The target is a BlaI/MecI/CopY family transcriptional regulator from Faecalicoccus.

Target sequence: MKIKLLTKRQNEVMSVLWNSESPLSANQICDKDEDLNMNTVQQVLRTLLKIQFIKIEDIGYSNTVLTRLYSPVVKQTEYLQFLLGNTSTFDLTSSLIDHNKNLDELKQLQVLIEKKCKELEE

Starting binder sequence: SEEREEREKRRAIALSKRFMELADEIRELEGRGDYRRAAIVEQEFNAVRKEFVALGNLYWDDVAPEIQ

Predicted starting complex, target first:
């Protein structure tokens, strides 16, 4: 199994599943995120099954209706670790700096960068 | 092959029916207070559930319509 970059909608569904303590049905996933409709959720779940990010952990049965209950196969920590290995360190670092509004923290980062630059010039 | 797929499909359908039968039986036994028999049935139910989860996912379109 090889971890891949997720689309925006795939990430949204995975986030719901990663934050859940139990397997969820497609309906339950829709209920937890207002921006997701059932058609999108079902298409995303089909893809996430195919790329082995999720599995059907159980089948629910209530009022004569069977439903599939999904759970993550790829852990959130595993996906984040993949992102660090696949995303350019420069792009990630630049984005984190761009969104950082703490001047003191930015000055500390500047010192660290200067120290590393001097080290490499030797 | 087509033969293996047809056998697996029929197995999945049989498992879905057995799964629902056992679930209903457990609910009925518990409803009348027969928890000892319910626990015995639950052993078979858990085994059926495991196989059904594995196989029923592959043939969901065939097992879901049958219960409607």
């Amino acid at each position: 199994m090889k971890i891949k970059l997720l689309t925006k909608r795939q990430n949204e569904v995975m986030s719901v599943l990663w934050n859940s303590e139990s397997p969820l049905s497609a309906n339950q996933i829709c209920d937890k995120d207002e921006d997701l409709n059932m058609n999108t959720v079902q298409q995303v779940l089909r893809t996430l099954l195919k790329i082995q990010f999720i599995k059907i952990e159980d089948i629910g049965y209530s009022n004569t209706v069977l439903t599939r209950l999904y759970s993550p196969v790829v852990k959130q920590t595993e996906y984040l670790q993949f992102l660090l290995g696949n995303t350019s360190t420069f792009d990630l670092t630049s984005s984190l700096i761009d969104h950082n509004k703490n001047l003191d923290e930015l000055k500390q980062l500047q010192v660290l960068i200067e120290k590393k630059c001097k080290e490499l010039e030797e | 092959s087509e033969e293996r797929e047809e056998r697996e499909k029929r197995r999945a359908i049989a498992l879905s029916k057995r799964f629902m039968e056992l679930a209903d039986e457990i609910r009925e036994l518990e409803g009348r207070g027969d928890y000892r028999r319910a626990a015995i049935v639950e052993q078979e139910f858990n085994a059926v559930r495991k196989e059904f989860v594995a196989l029923g996912n592959l043939y969901w379109d065939d097992v879901a319509p049958e219960i409607q």

All structures and outcomes described here are computed predictions, and none has been checked by experiment.

## Round 1: F52W

F52W is predicted to bind more tightly than the starting design. Phe52, on the binder's second helix, packs against target Ile59 and Leu66; tryptophan keeps Ile59 and trades Leu66 for Arg68. Binder Trp60 meanwhile gives up packing on Arg68 and reaches target Arg46, Leu49 and Lys50, so the gain may lie partly in this rearrangement. The variant becomes the parent sequence.

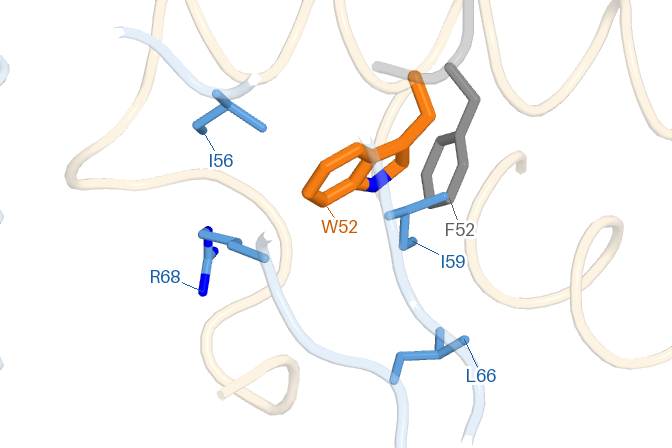
F52W, with the old side chain in gray, the new one in orange, and target Ile56, Ile59, Leu66 and Arg68 in blue. In every panel, a dashed line is a polar contact in that particular model; a bond that most other predictions lack is treated as absent in the text.

## Round 2: A14E and G56A

With A14E and G56A together, predicted affinity rises. Binder position 14 makes no lasting target contact either way. Binder Gly56 only grazes target Ile56, whereas alanine packs against it, and binder Trp52 swaps target Arg68 for Ile56 too. Alanine's methyl group and greater helix preference offer a plausible explanation, though the two substitutions are not separated. Both are carried forward.

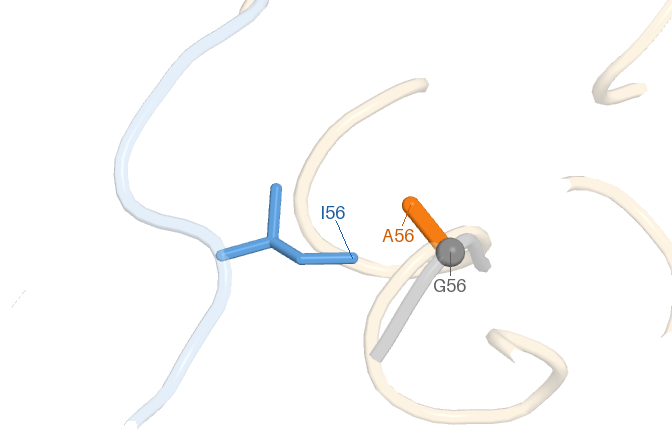
G56A beside target Ile56.

## Round 3: F19Y

F19Y is predicted to be harmless, but no improvement. On the binder's first helix, either ring packs against target Ile59, Gly60, Tyr61 and Leu66, so the site apparently tolerates a hydroxyl without rewarding it. The parent sequence keeps Phe19.

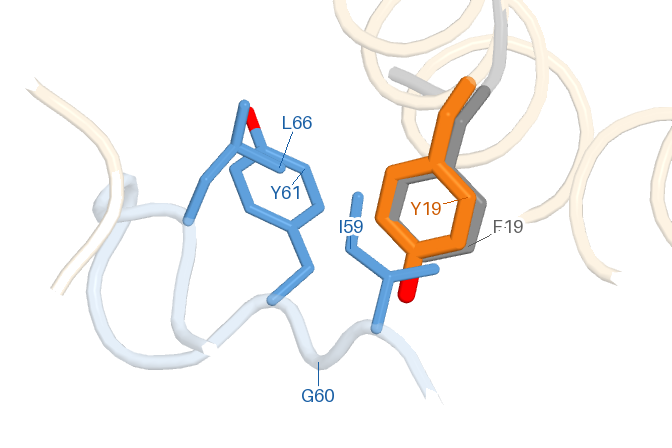
F19Y among target Ile59, Gly60, Tyr61 and Leu66.

## Round 4: D24Y and R49M

The combination of D24Y and R49M comes out far behind in the prediction. In the parent sequence, binder Asp24 brushes target Tyr61, while binder Arg49 forms a salt bridge with target Asp58 and packs on Ile59. The variant has no reliable placement on the target. Methionine cannot make the salt bridge, but the bulky tyrosine could also be responsible.

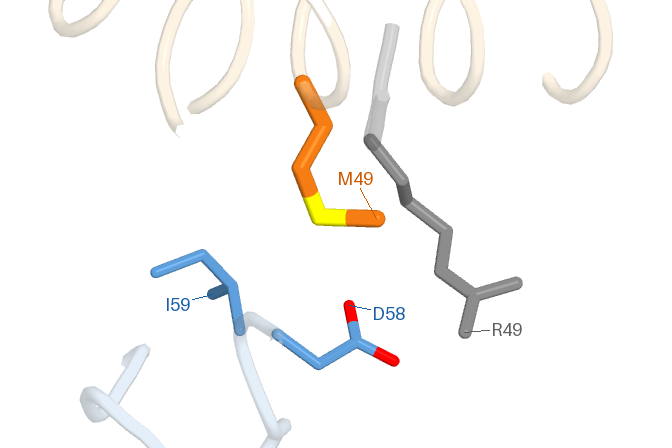
R49M near target Asp58 and Ile59.

## Round 5: A23L and D61K

Pairing A23L with D61K makes predicted affinity fall sharply. Binder Leu23 touches target Tyr61 as alanine does, but binder Phe19 loses that ring, perhaps through crowding. Binder Asp61 has a salt bridge with target Arg46, and lysine, carrying the same charge as the arginine, finds no steady partner. Either substitution could account for the loss.

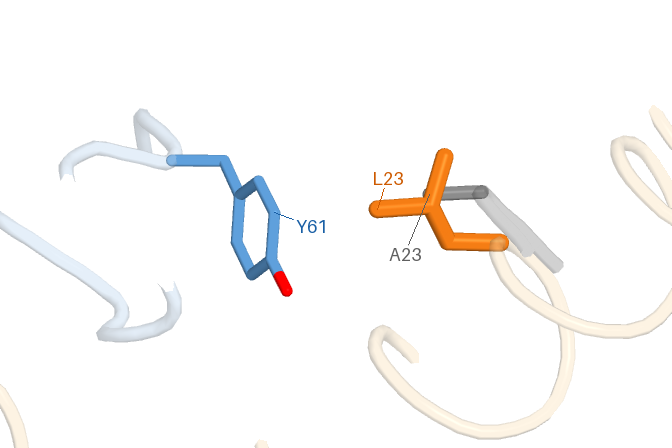
A23L against target Tyr61.

## Round 6: V53M

V53M is predicted to bind far more weakly. Binder Val53 lies against Glu57 and Asp58 on a target strand, and with methionine the model cannot settle on a bound arrangement. The helix probably sits too close here for a longer side chain.

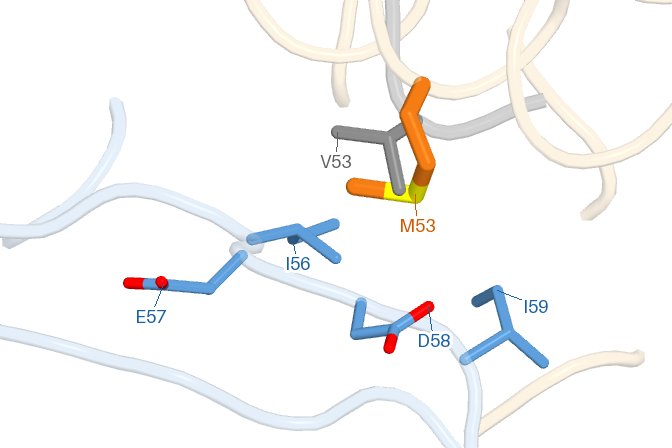
V53M alongside target Ile56, Glu57, Asp58 and Ile59.

## Round 7: A23S and Q68R

A23S with Q68R leaves predicted affinity about the same. Binder Ser23, still small, keeps the contact with target Tyr61. The binder's terminal Gln68 packs on target Val65 and makes backbone hydrogen bonds with Leu66, Thr67 and Arg68; arginine retains only the packing. The contacts do not show why that loss costs nothing overall, and neither substitution is kept.

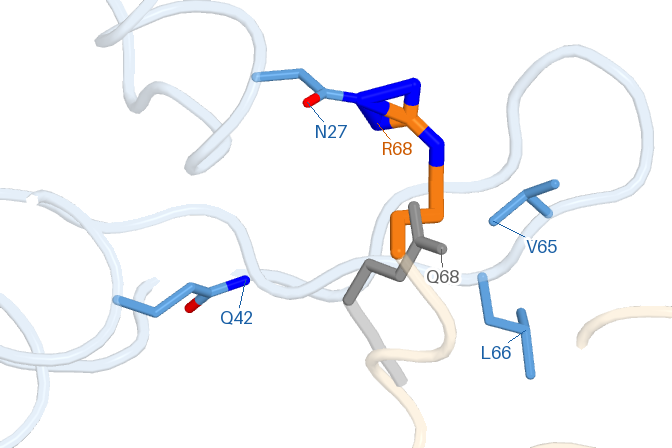
Q68R with target Asn27, Gln42, Val65 and Leu66.

## Round 8: A23R and W60R

The variant carrying A23R and W60R is far inferior by the score. Binder residue 23 moves from target Tyr61 to Leu66. Binder Trp60 packs on target Arg46, Leu49 and Lys50, with a backbone hydrogen bond to Arg68, while arginine touches only Leu49 and Gln52. A positive charge seems ill suited to this basic patch, though the added bulk at 23 may matter as well.

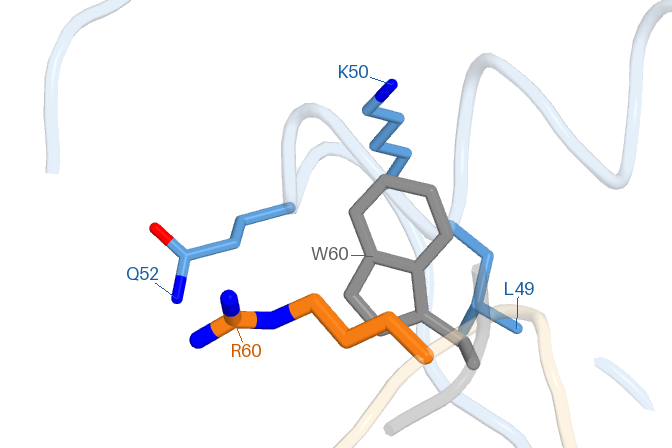
W60R near target Leu49, Lys50 and Gln52, with the old binder laid onto the new pose.

## Round 9: R49I

R49I is predicted to be harmful. Isoleucine still packs on target Ile59 but gives up the salt bridge to Asp58, and binder Phe19 and Met20 both lose target Tyr61. As with the methionine in round 4, a purely hydrophobic side chain seems a poor replacement for the charge pair in this parent sequence.

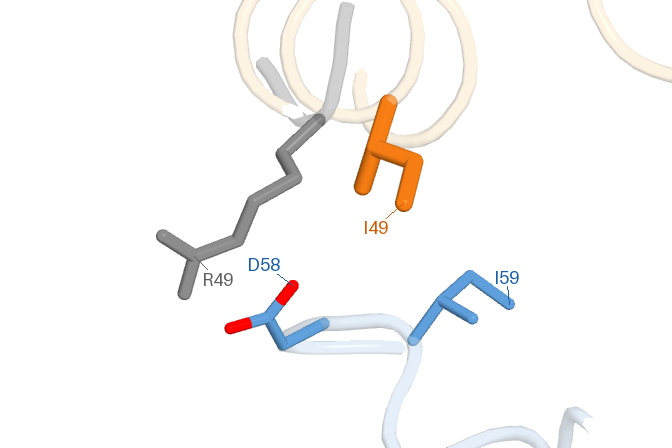
R49I beside target Asp58 and Ile59.

## Round 10: W60Y

With W60Y, the binder comes out behind in the prediction. Tyrosine keeps target Leu49 and Lys50 and adds a hydrogen bond to the Leu49 backbone, but loses Arg46 and the bond to Arg68. The new bond apparently does not make up for the broader surface of the indole.

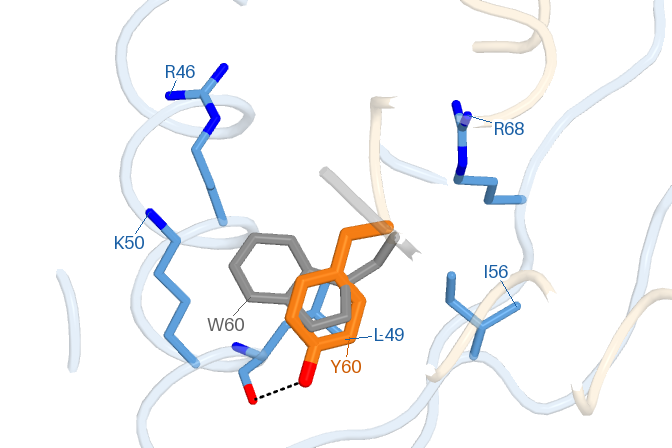
W60Y with target Arg46, Leu49, Lys50, Ile56 and Arg68.

## Round 11: W60D

Predicted affinity falls steeply with W60D. Despite the basic target residues nearby, aspartate holds none of tryptophan's contacts. Binder Phe19 and Met20 also lose target Tyr61, although binder Arg27 gains a hydrogen bond to it. Taken together, the substitutions at 60 suggest that a large aromatic surface matters more than complementary charge.

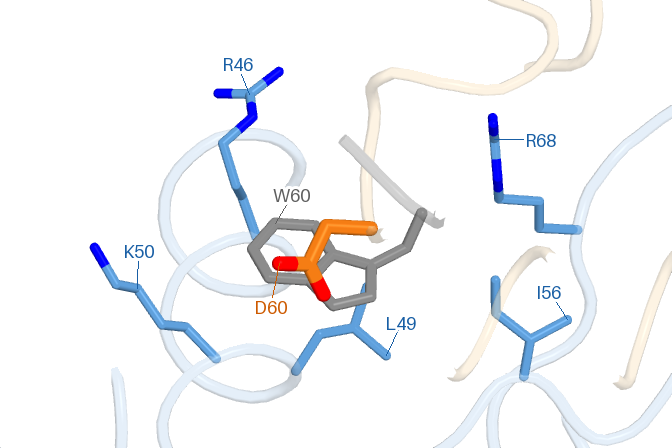
W60D with target Arg46, Leu49, Lys50, Ile56 and Arg68.

## Round 12: N57Q

N57Q is predicted to be very harmful. Binder Asn57 packs on target Ile56 and hydrogen bonds to its backbone; with glutamine, no dependable pose emerges. The amide is the same, so the extra methylene probably spoils a fit that depends on length.

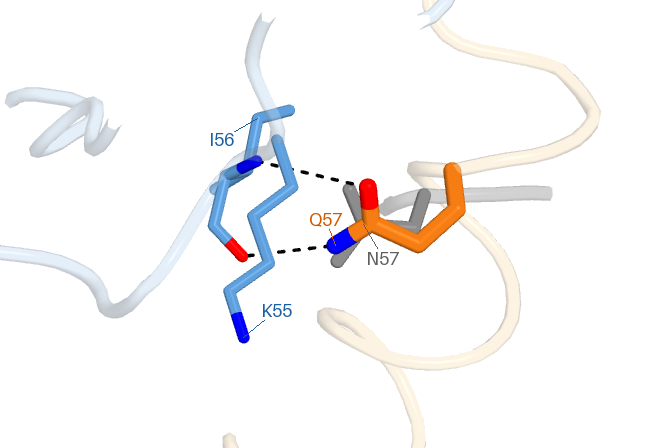
N57Q next to target Lys55 and Ile56.

## Round 13: F19H

The F19H variant is predicted to bind much more weakly. Of phenylalanine's four target partners, histidine keeps only Ile59, losing Gly60, Tyr61 and Leu66, and binder Ala23 also leaves Tyr61. Since tyrosine is tolerated, the site appears to need a six-membered aromatic ring, with imidazole too small and polar.

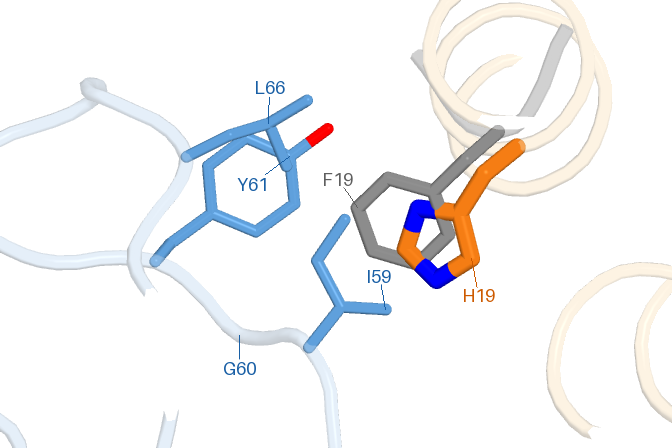
F19H among target Ile59, Gly60, Tyr61 and Leu66.

## Round 14: I67Y

I67Y is inferior by the score. Near the end of the binder's second helix, Ile67 packs on target Leu66 and Thr67, while tyrosine touches only Leu66. The compact, branched side chain may fit this surface better than a flat ring.

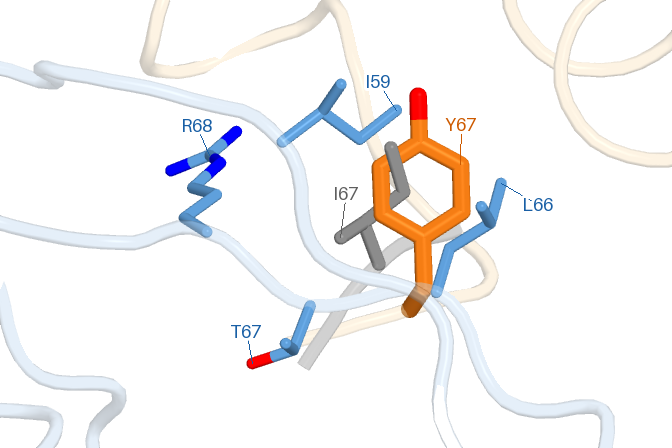
I67Y with target Ile59, Leu66, Thr67 and Arg68.

## Round 15: Q68R

On its own, Q68R lowers predicted affinity. The binder's last residue keeps its backbone hydrogen bond to target Thr67 but loses those to Leu66 and Arg68, along with the packing on Val65. A looser tail may explain the cost. The neutral result in round 7 hints that A23S compensates there, though serine is never tested alone.

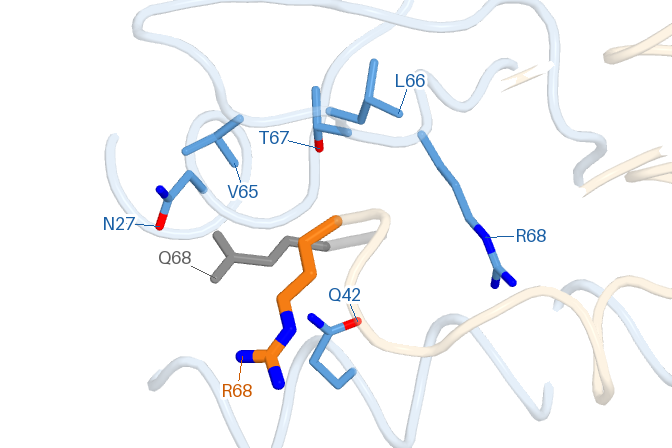
Q68R with target Asn27, Gln42, Val65, Leu66, Thr67 and Arg68.

## Round 16: N57K and A64V

Together, N57K and A64V are predicted to weaken binding greatly. The parent sequence has Asn57 bonded to the target's Ile56 backbone and Ala64 just reaching target Arg68; the variant cannot be placed with confidence. Lysine, like glutamine, may be too long at 57, but valine's share of the loss is unknown.

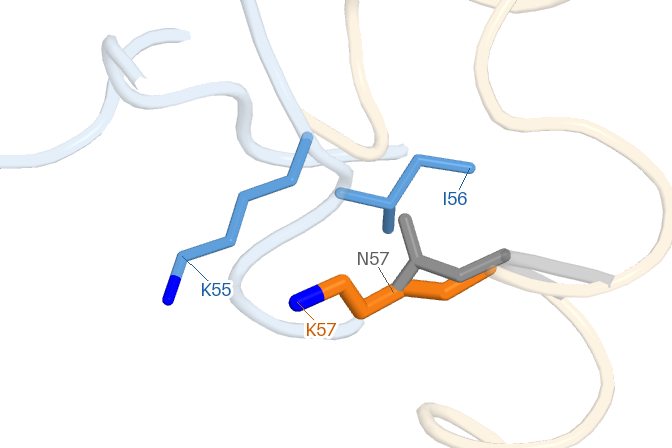
N57K near target Lys55 and Ile56, with the variant laid onto the earlier design's pose.

## Round 17: W52M

W52M comes out behind in the prediction. Binder Trp52 packs on target Ile56 and Ile59, whereas methionine holds only Ile59, a contact that binder Arg49 now loses. A flexible chain probably covers this hydrophobic surface less well than an aromatic ring.

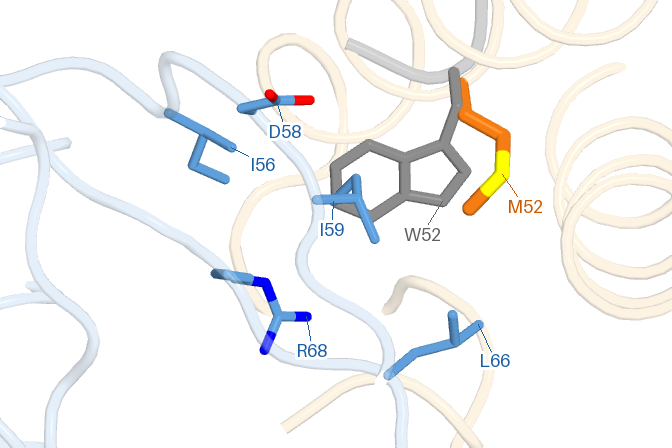
W52M with target Ile56, Asp58, Ile59, Leu66 and Arg68.

## Round 18: V53L

V53L brings a large fall in predicted affinity. Leucine keeps target Glu57 and Asp58 and even adds Ile56, but binder Phe19 and Met20 lose target Tyr61. As with methionine, the likely trouble is size: a local gain in contact may push the first helix out of position.

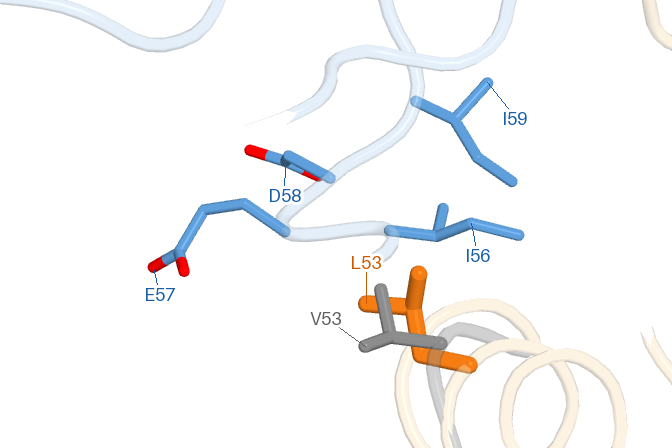
V53L alongside target Ile56, Glu57, Asp58 and Ile59.

## Round 19: W52F

W52F, restoring the original residue, is predicted to bind more tightly. Phenylalanine keeps target Ile59 and exchanges Ile56 for Leu66. Binder Val53 gains target Ile56 and Ile59 while losing Glu57, and binder Trp60 packs on target Arg68 again. This reverses the preference of round 1, now with Glu14 and Ala56 present; perhaps Ala56, by covering target Ile56, makes the larger ring unnecessary. The substitution is kept.

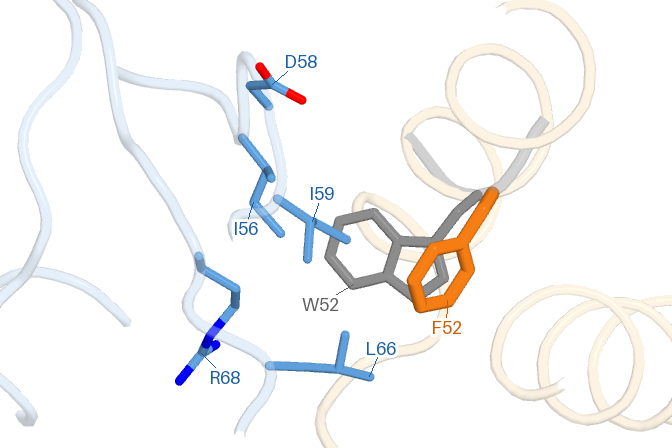
W52F with target Ile56, Asp58, Ile59, Leu66 and Arg68.

## The final design

The best design is that of round 19. It differs from the start only by A14E and G56A, yet is far superior by the score, with a confidently predicted interface.

Final binder sequence: SEEREEREKRRAIELSKRFMELADEIRELEGRGDYRRAAIVEQEFNAVRKEFVALANLYWDDVAPEIQ

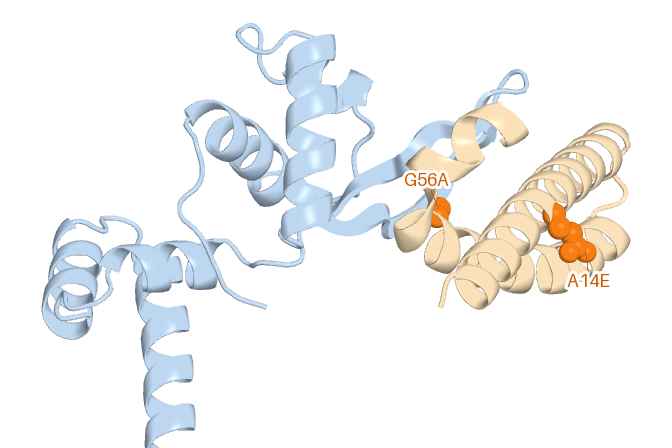
The final complex, with the target in pale blue, the binder in pale orange, and the side chains that differ from the start as orange spheres.

## What this target wants

The predictions favor covering the target's strand residues Ile56, Ile59, Tyr61 and Leu66 with closely fitting side chains. On the binder's first helix, that means phenylalanine or tyrosine at 19, supported by Met20 and probably a small residue at 23. On the second, it means an aromatic at 52, best phenylalanine alongside Glu14 and Ala56, with compact Val53 and a short Asn57 to bond to the target's backbone.

Beside this core, the predictions favor tryptophan at binder position 60, which ends up against target Arg68, and are consistent with keeping binder Asp61 opposite target Arg46. Binder Arg49, Ile67 and Gln68 also outperform their single replacements, although they are not among the final design's main contacts.

The substitutions to avoid, by these predictions, are longer side chains at binder positions 53 and 57, histidine at 19, methionine at 52, and smaller or charged residues at 60. An added local contact is a poor trade when the first helix loses its hold on target Tyr61.